Tuning a nanobody against an anti-sigma factor antagonist

The target is an anti-sigma factor antagonist with this sequence: MAETEGAAVPERLLITRTTTGDGVSLVVLAGEVDLDGSGRLREVLLASVESAPGTVVDFGEVGFLDSSGINVLISAHRAAESRGVWFRLAAPRDAVERVLRLVGVDALIPCYPSVERALTA

The starting binder is a nanobody, numbered sequentially along its chain: QVQLVESGGGLVQPGGRLRLSCAASGFTYPIIAAQWYRQSPGTERELVAAINIERGKTDYGDSVKGRFTISRDNAKTTVYLEMNSLKPEDTATYYCSAFVDYQFYWGRGTQVTVSS

Modelled complex:
């Protein structure tokens, strides 16, 4: 614990949020979604849900997703439901798609093979 | 309220075997899905094994496939990791995560050390 306070740690998760012409929030992720990045991701997704009629989370450049990251997605989905806005996942690949399917999140949160499909659903 | 407690870690010789347990308590509904992860100092946490009890499916990381088996008890309150043919490269802290009461929880981890 003390060693990490004094040392720089490279960012393993990059988060980019943009807004489409229709006001939909597009949150693009790159890297690894785990405990280290979960706090920042939670803040971004909750802000998106609060300010937009819909949110798409793009997993196209995500190589790893664990239970901490999944909890963030579940929290954001529940927040979206309570506000009457939609929340969709897009473009999960390989290991991420396997984890979402194995856990059953794909039955809970709408998931699409591409951002284009998530935006037009 | 929900707690997961790992046990069964320890020191073992190469080629040996261990069985890890992950016991859940404090829940209303039992385990639906669970995973084992591991992490060595200076490395990223990696998925070792996963089970979805409702869908009857398991999956394994490439480095442990054929040597490790994930399973659970009939009451769905405990998840196991049977570890065979252990190698020094398997040395890590092993963490359980389980989907219980509509959320994933993490255990504190148990150390596995494979060395002579």
């Amino acid at each position: 614990m003390a060693e990490t306070e004094g040392a720089a740690v490279p960012e393993r998760l990059l988060i980019t949020r943009t807004t489409t012409g229709d006001g939909v929030s597009l949150v693009v992720l790159a890297g690894e979604v785990d405990l280290d990045g979960s706090g920042r991701l939670r803040e971004v997704l909750l802000a998106s849900v609060e300010s937009a009629p819909g949110t798409v989370v793009d997993f196209g450049e995500v190589g790893f997703l664990d239970s901490s990251g999944i909890n963030v997605l579940i929290s954001a989905h529940r927040a979206a439901e309570s506000r009457g806005v939609w929340f969709r996942l897009a473009a999960p690949r390989d290991a991420v798609e396997r984890v979402l399917r194995l856990v059953g999140v794909d039955a809970l949160i709408p998931c699409y093979p591409s951002v284009e499909r998530a935006l037009t659903a | 309220q929900v707690q997961l407690v790992e046990s069964g870690g320890g020191l073992v010789q190469p080629g040996g075997r261990l069985r890890l347990s992950c016991a859940a308590s404090g829940f209303t509904y039992p385990i639906i899905a669970a995973q084992w992860y591991r992490q060595s100092p200076g490395t990223e946490r990696e998925l070792v094994a996963a089970i979805n009890i409702e869908r009857g499916k398991t999956d394994y990381g490439d480095s442990v496939k054929g040597r490790f088996t994930i399973s659970r008890d009939n009451a769905k309150t405990t998840v196991y990791l049977e570890m065979n043919s252990l190698k020094p490269e398997d040395t890590a802290t092993y963490y359980c995560s389980a989907f219980v009461d509509y959320q994933f929880y993490w255990g504190r981890g148990t150390q596995v050390t494979v060395s002579s």

The site combines a helical stretch of the target, including S67, S68, I70, N71 and I74, with a second patch running from R98 to L108. The nanobody meets the first mainly through CDR3 and framework residues, and the second mainly through CDR2. Every structure and outcome here comes from computer prediction, and no binding has been measured. Each round makes substitutions in the template, meaning the best design so far, and is judged against it.

What does F104→M in the binder's CDR3 do? The modelled interaction gets weaker. The phenylalanine rests against target S67, I70 and V103, while its backbone hydrogen-bonds to target N71. Methionine is also nonpolar but has no flat ring, and the variant cannot be placed reliably on the target.

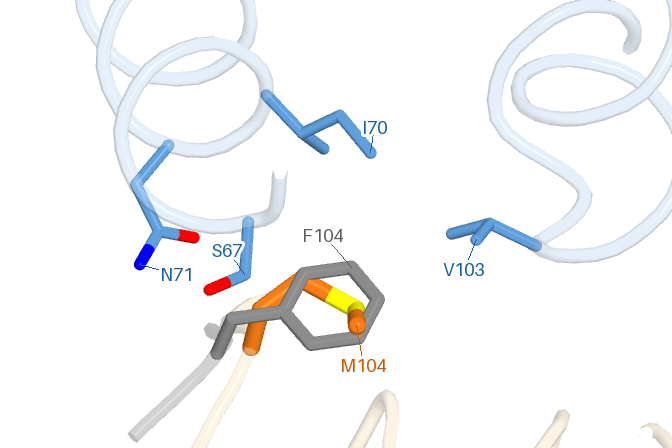
F104→M beside target S67, I70, N71 and V103, with the old side chain gray, the new one orange and the target's residues blue. Throughout, dashed lines are the polar contacts of just the one model drawn; the text follows the consensus of the predictions, so the two can differ.

How does D59→S in CDR2 fare? It is predicted to impair binding. The aspartate forms a salt bridge with target R98, which a neutral serine cannot do. The pose becomes uncertain, plausibly for want of that charge pair.

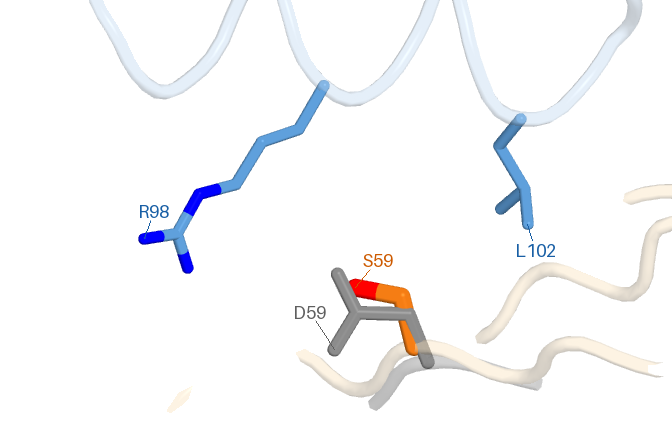
D59→S with target R98 and L102.

What about N52→P, in the same loop? The predicted interaction weakens, leaving no dependable pose. The asparagine lies against target L102 and hydrogen-bonds to its backbone. Proline cannot donate such a bond and may also bend the loop.

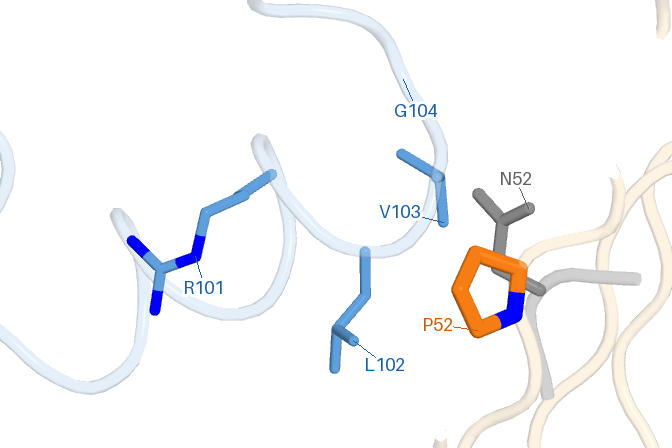
N52→P with target R101, L102, V103 and G104.

What happens with F104→V in CDR3? Modelled binding suffers, and the placement is unclear. Valine is nonpolar but short and branched, so it probably cannot cover target I70 and V103 as the ring does.

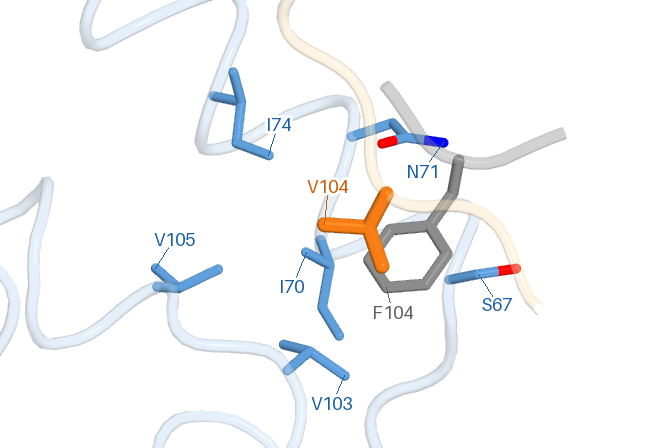
F104→V with target S67, I70, N71, I74 and V103.

How does the complex respond to F99→H, also in CDR3? The modelled interaction gets weaker. The phenylalanine leans on target I74, whereas the histidine variant finds no settled position. A polar ring is likely a poor partner for that hydrocarbon side chain.

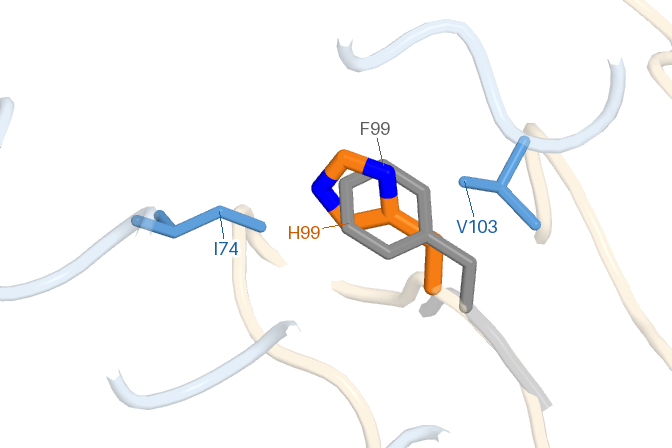
F99→H with target I74 and V103.

Where does F104→N take the binder? It is predicted to impair binding, with no trustworthy pose to inspect. A small polar amide replaces the ring that meets target I70 and V103, presumably giving up that nonpolar packing.

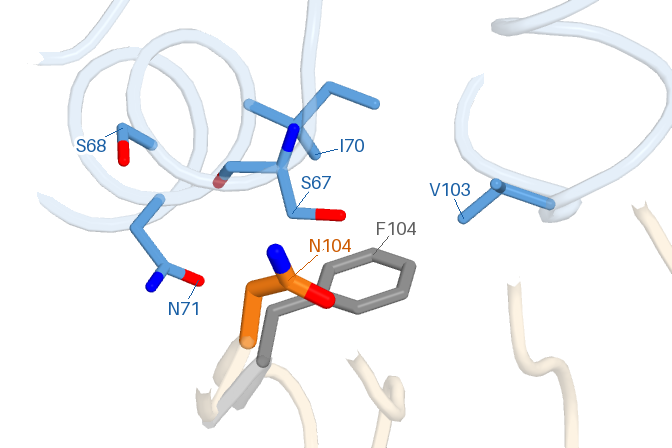
F104→N, laid onto the earlier design's pose, with target S67, S68, I70, N71 and V103.

What is the effect of I51→F in CDR2? Predicted binding declines and the pose is in doubt. The isoleucine only grazes target L102, so its contacts explain little. A bulky ring might disturb the loop that carries the neighbouring N52.

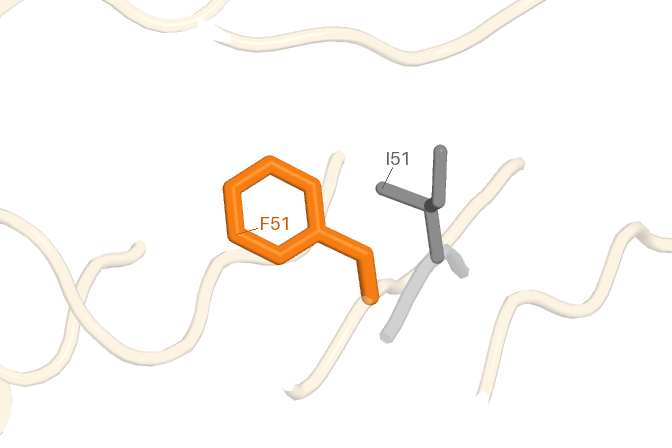
I51→F, with no target residue near enough to be drawn.

What does F99→M do in CDR3? The modelled interaction gets much stronger, and this variant becomes the template. Where phenylalanine presses on target I74, methionine only brushes I74 and V103, so tighter contact does not account for the gain. Taken with the histidine result, it suggests that the spot suits a nonpolar chain flexible enough to fit without crowding.

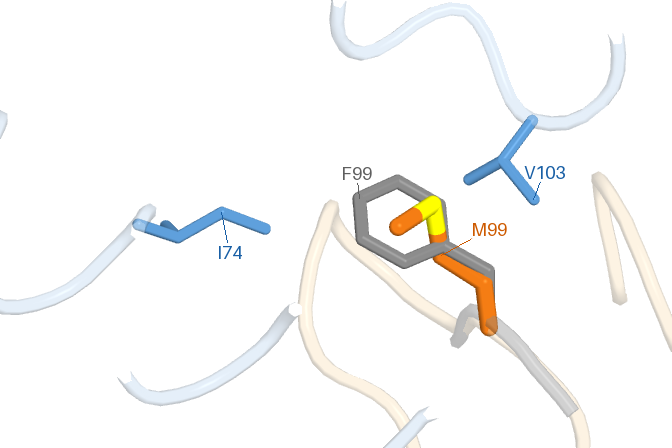
F99→M with target I74 and V103.

How do I51→V in CDR2 and F104→L in CDR3 fare together? The pair is predicted to impair binding severely, and no reliable pose emerges. Valine trims a residue that scarcely reaches target L102, while leucine removes the ring from target S67, I70 and V103. Earlier rounds make the ring a suspect, but the two effects cannot be separated.

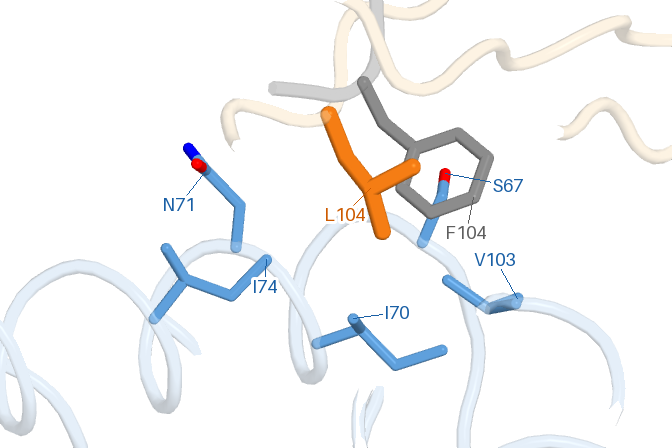
F104→L with target S67, I70, N71, I74 and V103.

And F104→S on its own? The modelled interaction gets far weaker. Serine is too small and polar to replace the packing on target I70 and V103, which may be why the binder no longer docks convincingly.

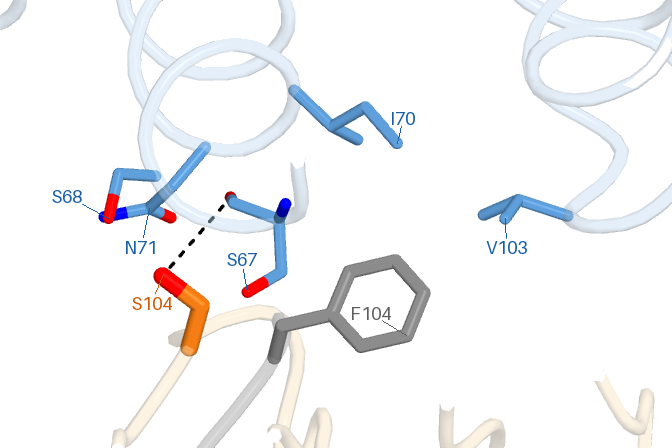
F104→S with target S67, S68, I70, N71 and V103.

What follows from combining Y102→W and F104→Y in CDR3? Predicted binding improves greatly, and both substitutions enter the template. The old Y102 only skims target I74 and R78, whereas the larger tryptophan packs against target L108. The new Y104 keeps the contacts with target S67 and I70 and the backbone bond to N71, though not the packing on V103. Elsewhere, binder Y37 gains a hydrogen bond to target S67, and binder A50 comes away from target L102. Reaching a new nonpolar surface while keeping a ring on the helix is a plausible explanation, but neither substitution can be credited alone.

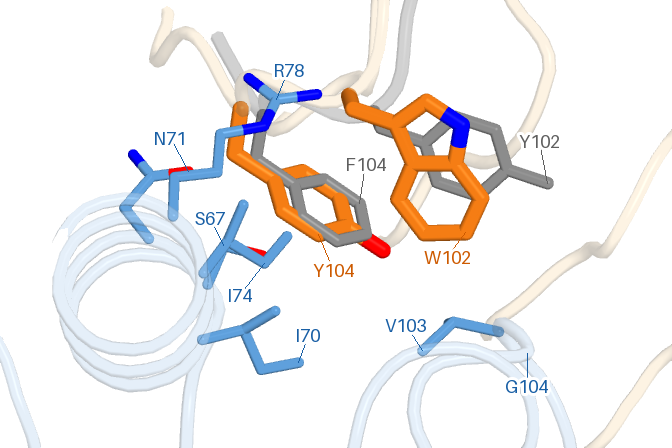
Y102→W and F104→Y with target S67, I70, N71, I74, R78, V103 and G104.

What does R55→Y change in CDR2? It is predicted to impair binding. The arginine hydrogen-bonds to the backbone of target R101, while tyrosine makes no lasting contact. Binder A50 and M99 gain packing on target L102 and V103 respectively, but this apparently does not make up for the long hydrogen-bond donor.

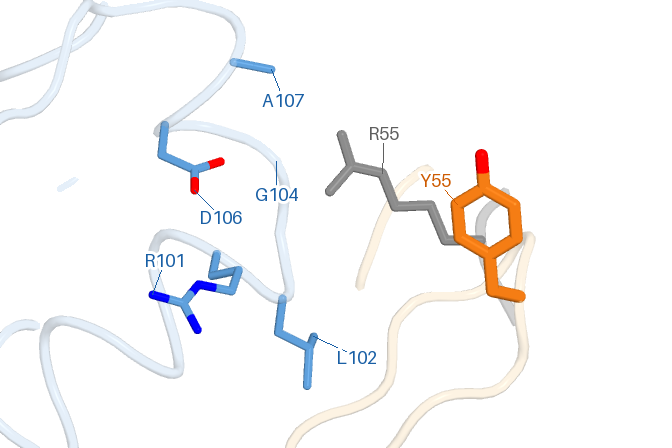
R55→Y with target R101, L102, G104 and D106.

What if R55→L comes together with Y104→E in CDR3? The modelled interaction weakens sharply and the pose is unresolved. Leucine cannot make the side-chain bond to the backbone of target R101, and glutamate brings a charge to where a ring meets target I70. Either or both could be responsible.

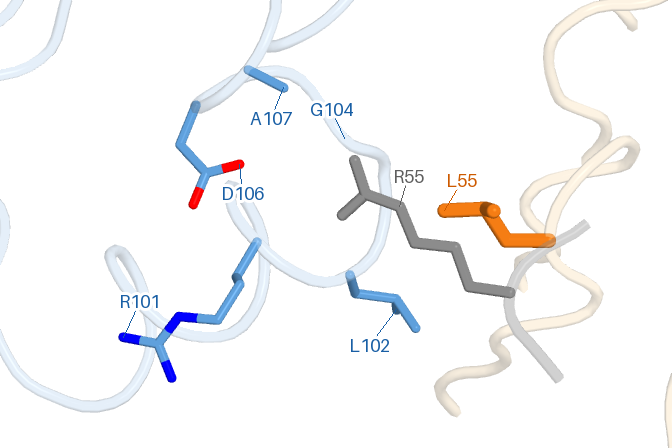
R55→L with target R101, L102, G104 and D106.

How does I32→Q in CDR1 turn out? The modelled interaction gets stronger, so the glutamine is carried forward. Neither residue keeps steady contact with the target, which leaves the gain unexplained by the interface. An indirect effect on the binder's loops is possible.

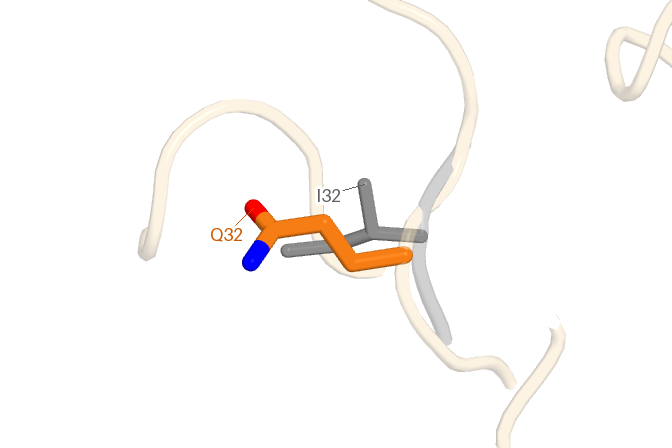
I32→Q, with no target residue near enough to be drawn.

What does Y104→V do in this template's CDR3? Predicted binding falls steeply. Valine touches target N71, but the packing on S67 and I70 and the backbone bond to N71 are gone. Binder A50 and D59 now meet target L102, and binder M99 meets target V103. Those gains appear to be no substitute for a ring seated on the helix.

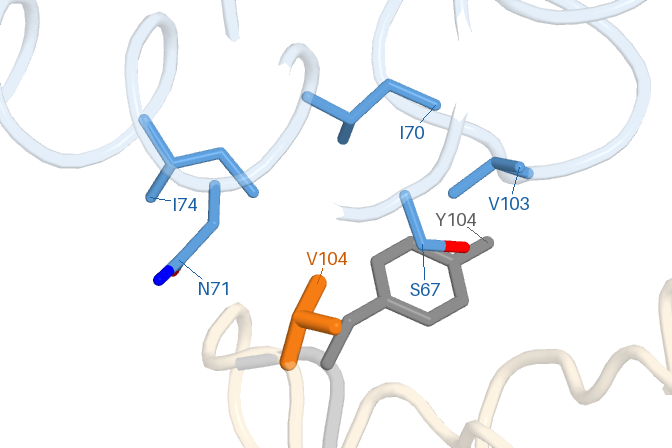
Y104→V with target S67, I70, N71, I74 and V103.

What about W102→K, in the same loop? The modelled interaction gets much weaker, and the binder has no clear placement. In this template the tryptophan lies across target G104 and L108. Lysine offers a thin chain instead of a broad face and brings a positive charge near target R78, both likely drawbacks.

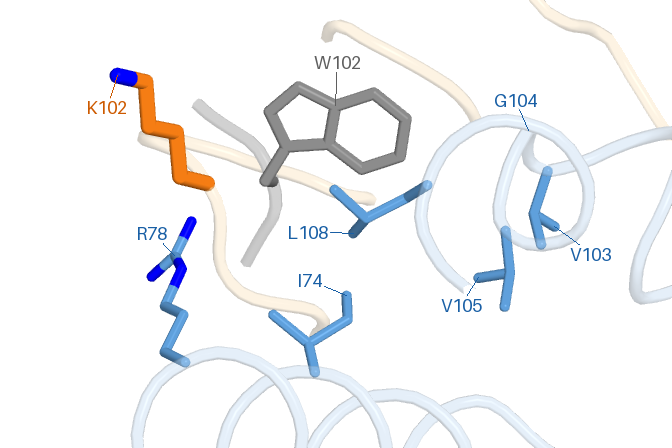
W102→K with target I74, R78, V103, G104, V105 and L108.

How does the neighbouring D101→N fare? Predicted binding is essentially unchanged, and the template keeps its aspartate. Both residues make only glancing contact with target R78, so the negative charge seems to contribute little. Binder E44 comes to rest against target E32, with no evident benefit.

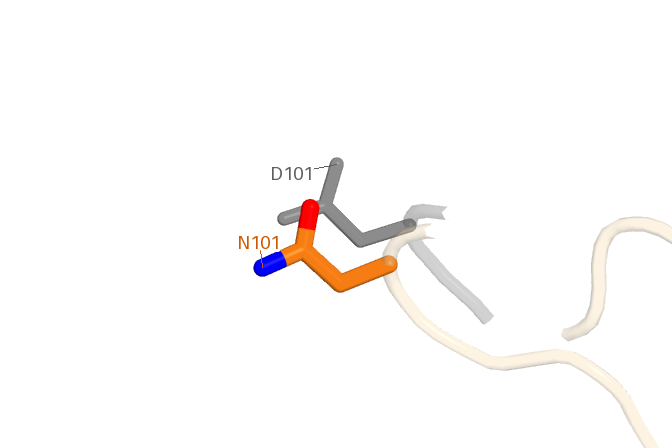
D101→N, with no target residue near enough to be drawn.

What comes of reversing a charge in CDR2 with K57→E? It is predicted to improve binding and joins the template. Lysine hardly reaches target L102, whereas glutamate packs against it, and binder M99 settles onto target V103. An acid may also suit a patch bearing target R98 and R101, although E57 forms no salt bridge in this model.

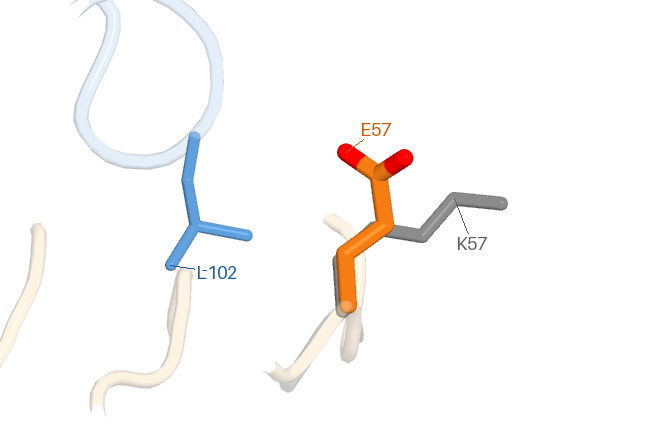
K57→E with target L102.

What is the result of Y104→T in CDR3? The modelled interaction gets far weaker. Threonine keeps the backbone bond to target N71, packs on S67 and N71, and adds hydrogen bonds to N71 and the backbone of S67. Binder E44 and E57 also gain salt bridges, to target R12 and R101 respectively. However, the packing on target I70 disappears, as does the bond from binder Y37 to target S67. Extra polar contacts seem unable to replace what the aromatic ring provides.

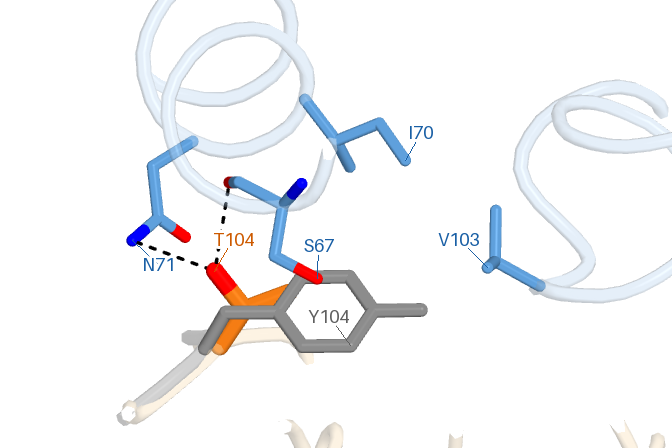
Y104→T with target S67, I70, N71 and V103.

The best design overall carries I32→Q, K57→E, F99→M, Y102→W and F104→Y. It is predicted to bind much better than the starting nanobody, and its interface is modelled with confidence.

Its sequence is: QVQLVESGGGLVQPGGRLRLSCAASGFTYPIQAAQWYRQSPGTERELVAAINIERGETDYGDSVKGRFTISRDNAKTTVYLEMNSLKPEDTATYYCSAMVDWQYYWGRGTQVTVSS

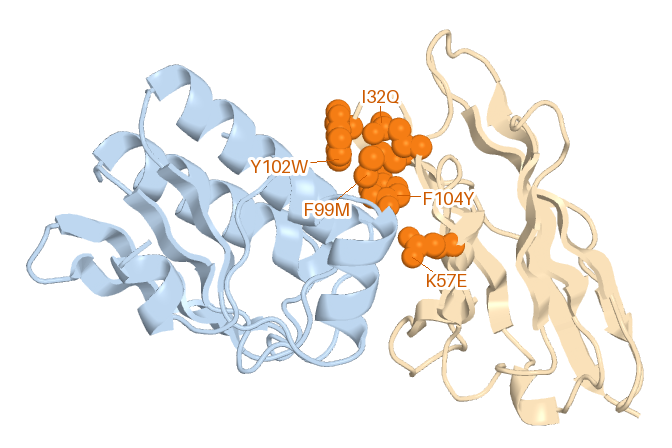
The whole final complex, with the target pale blue, the binder pale orange and the side chains that differ from the start shown as orange spheres.

Against this target, the predictions favor a CDR3 that covers nonpolar surface. Binder position 104 calls for an aromatic ring, phenylalanine or tyrosine, on target S67 and I70, with its backbone bonded to target N71. Every variant lacking that ring fares worse, even one with added hydrogen bonds. At binder position 102 they favor a broad tryptophan over lysine, lying on target I74, G104 and L108, though its gain over tyrosine is never tested alone. At binder position 99, flexible methionine beside target V103 does better than phenylalanine or histidine.

In CDR2, the models favor polar side chains matched to the target's second patch: N52 bonded to the backbone of target L102, D59 paired with target R98, and glutamate rather than lysine at position 57. Arginine is preferred to tyrosine at binder position 55, although it shows no steady contact in the final model. Proline at binder position 52, serine at 59 and phenylalanine at 51 are best avoided.

Binder Q35, Y37, S97 and W106 complete the modelled interface with hydrogen bonds to target S67 or S68, but no round varies them. Away from the main contacts, glutamine is favored over isoleucine at binder position 32 for reasons that remain unclear, and position 101 accepts aspartate or asparagine about equally.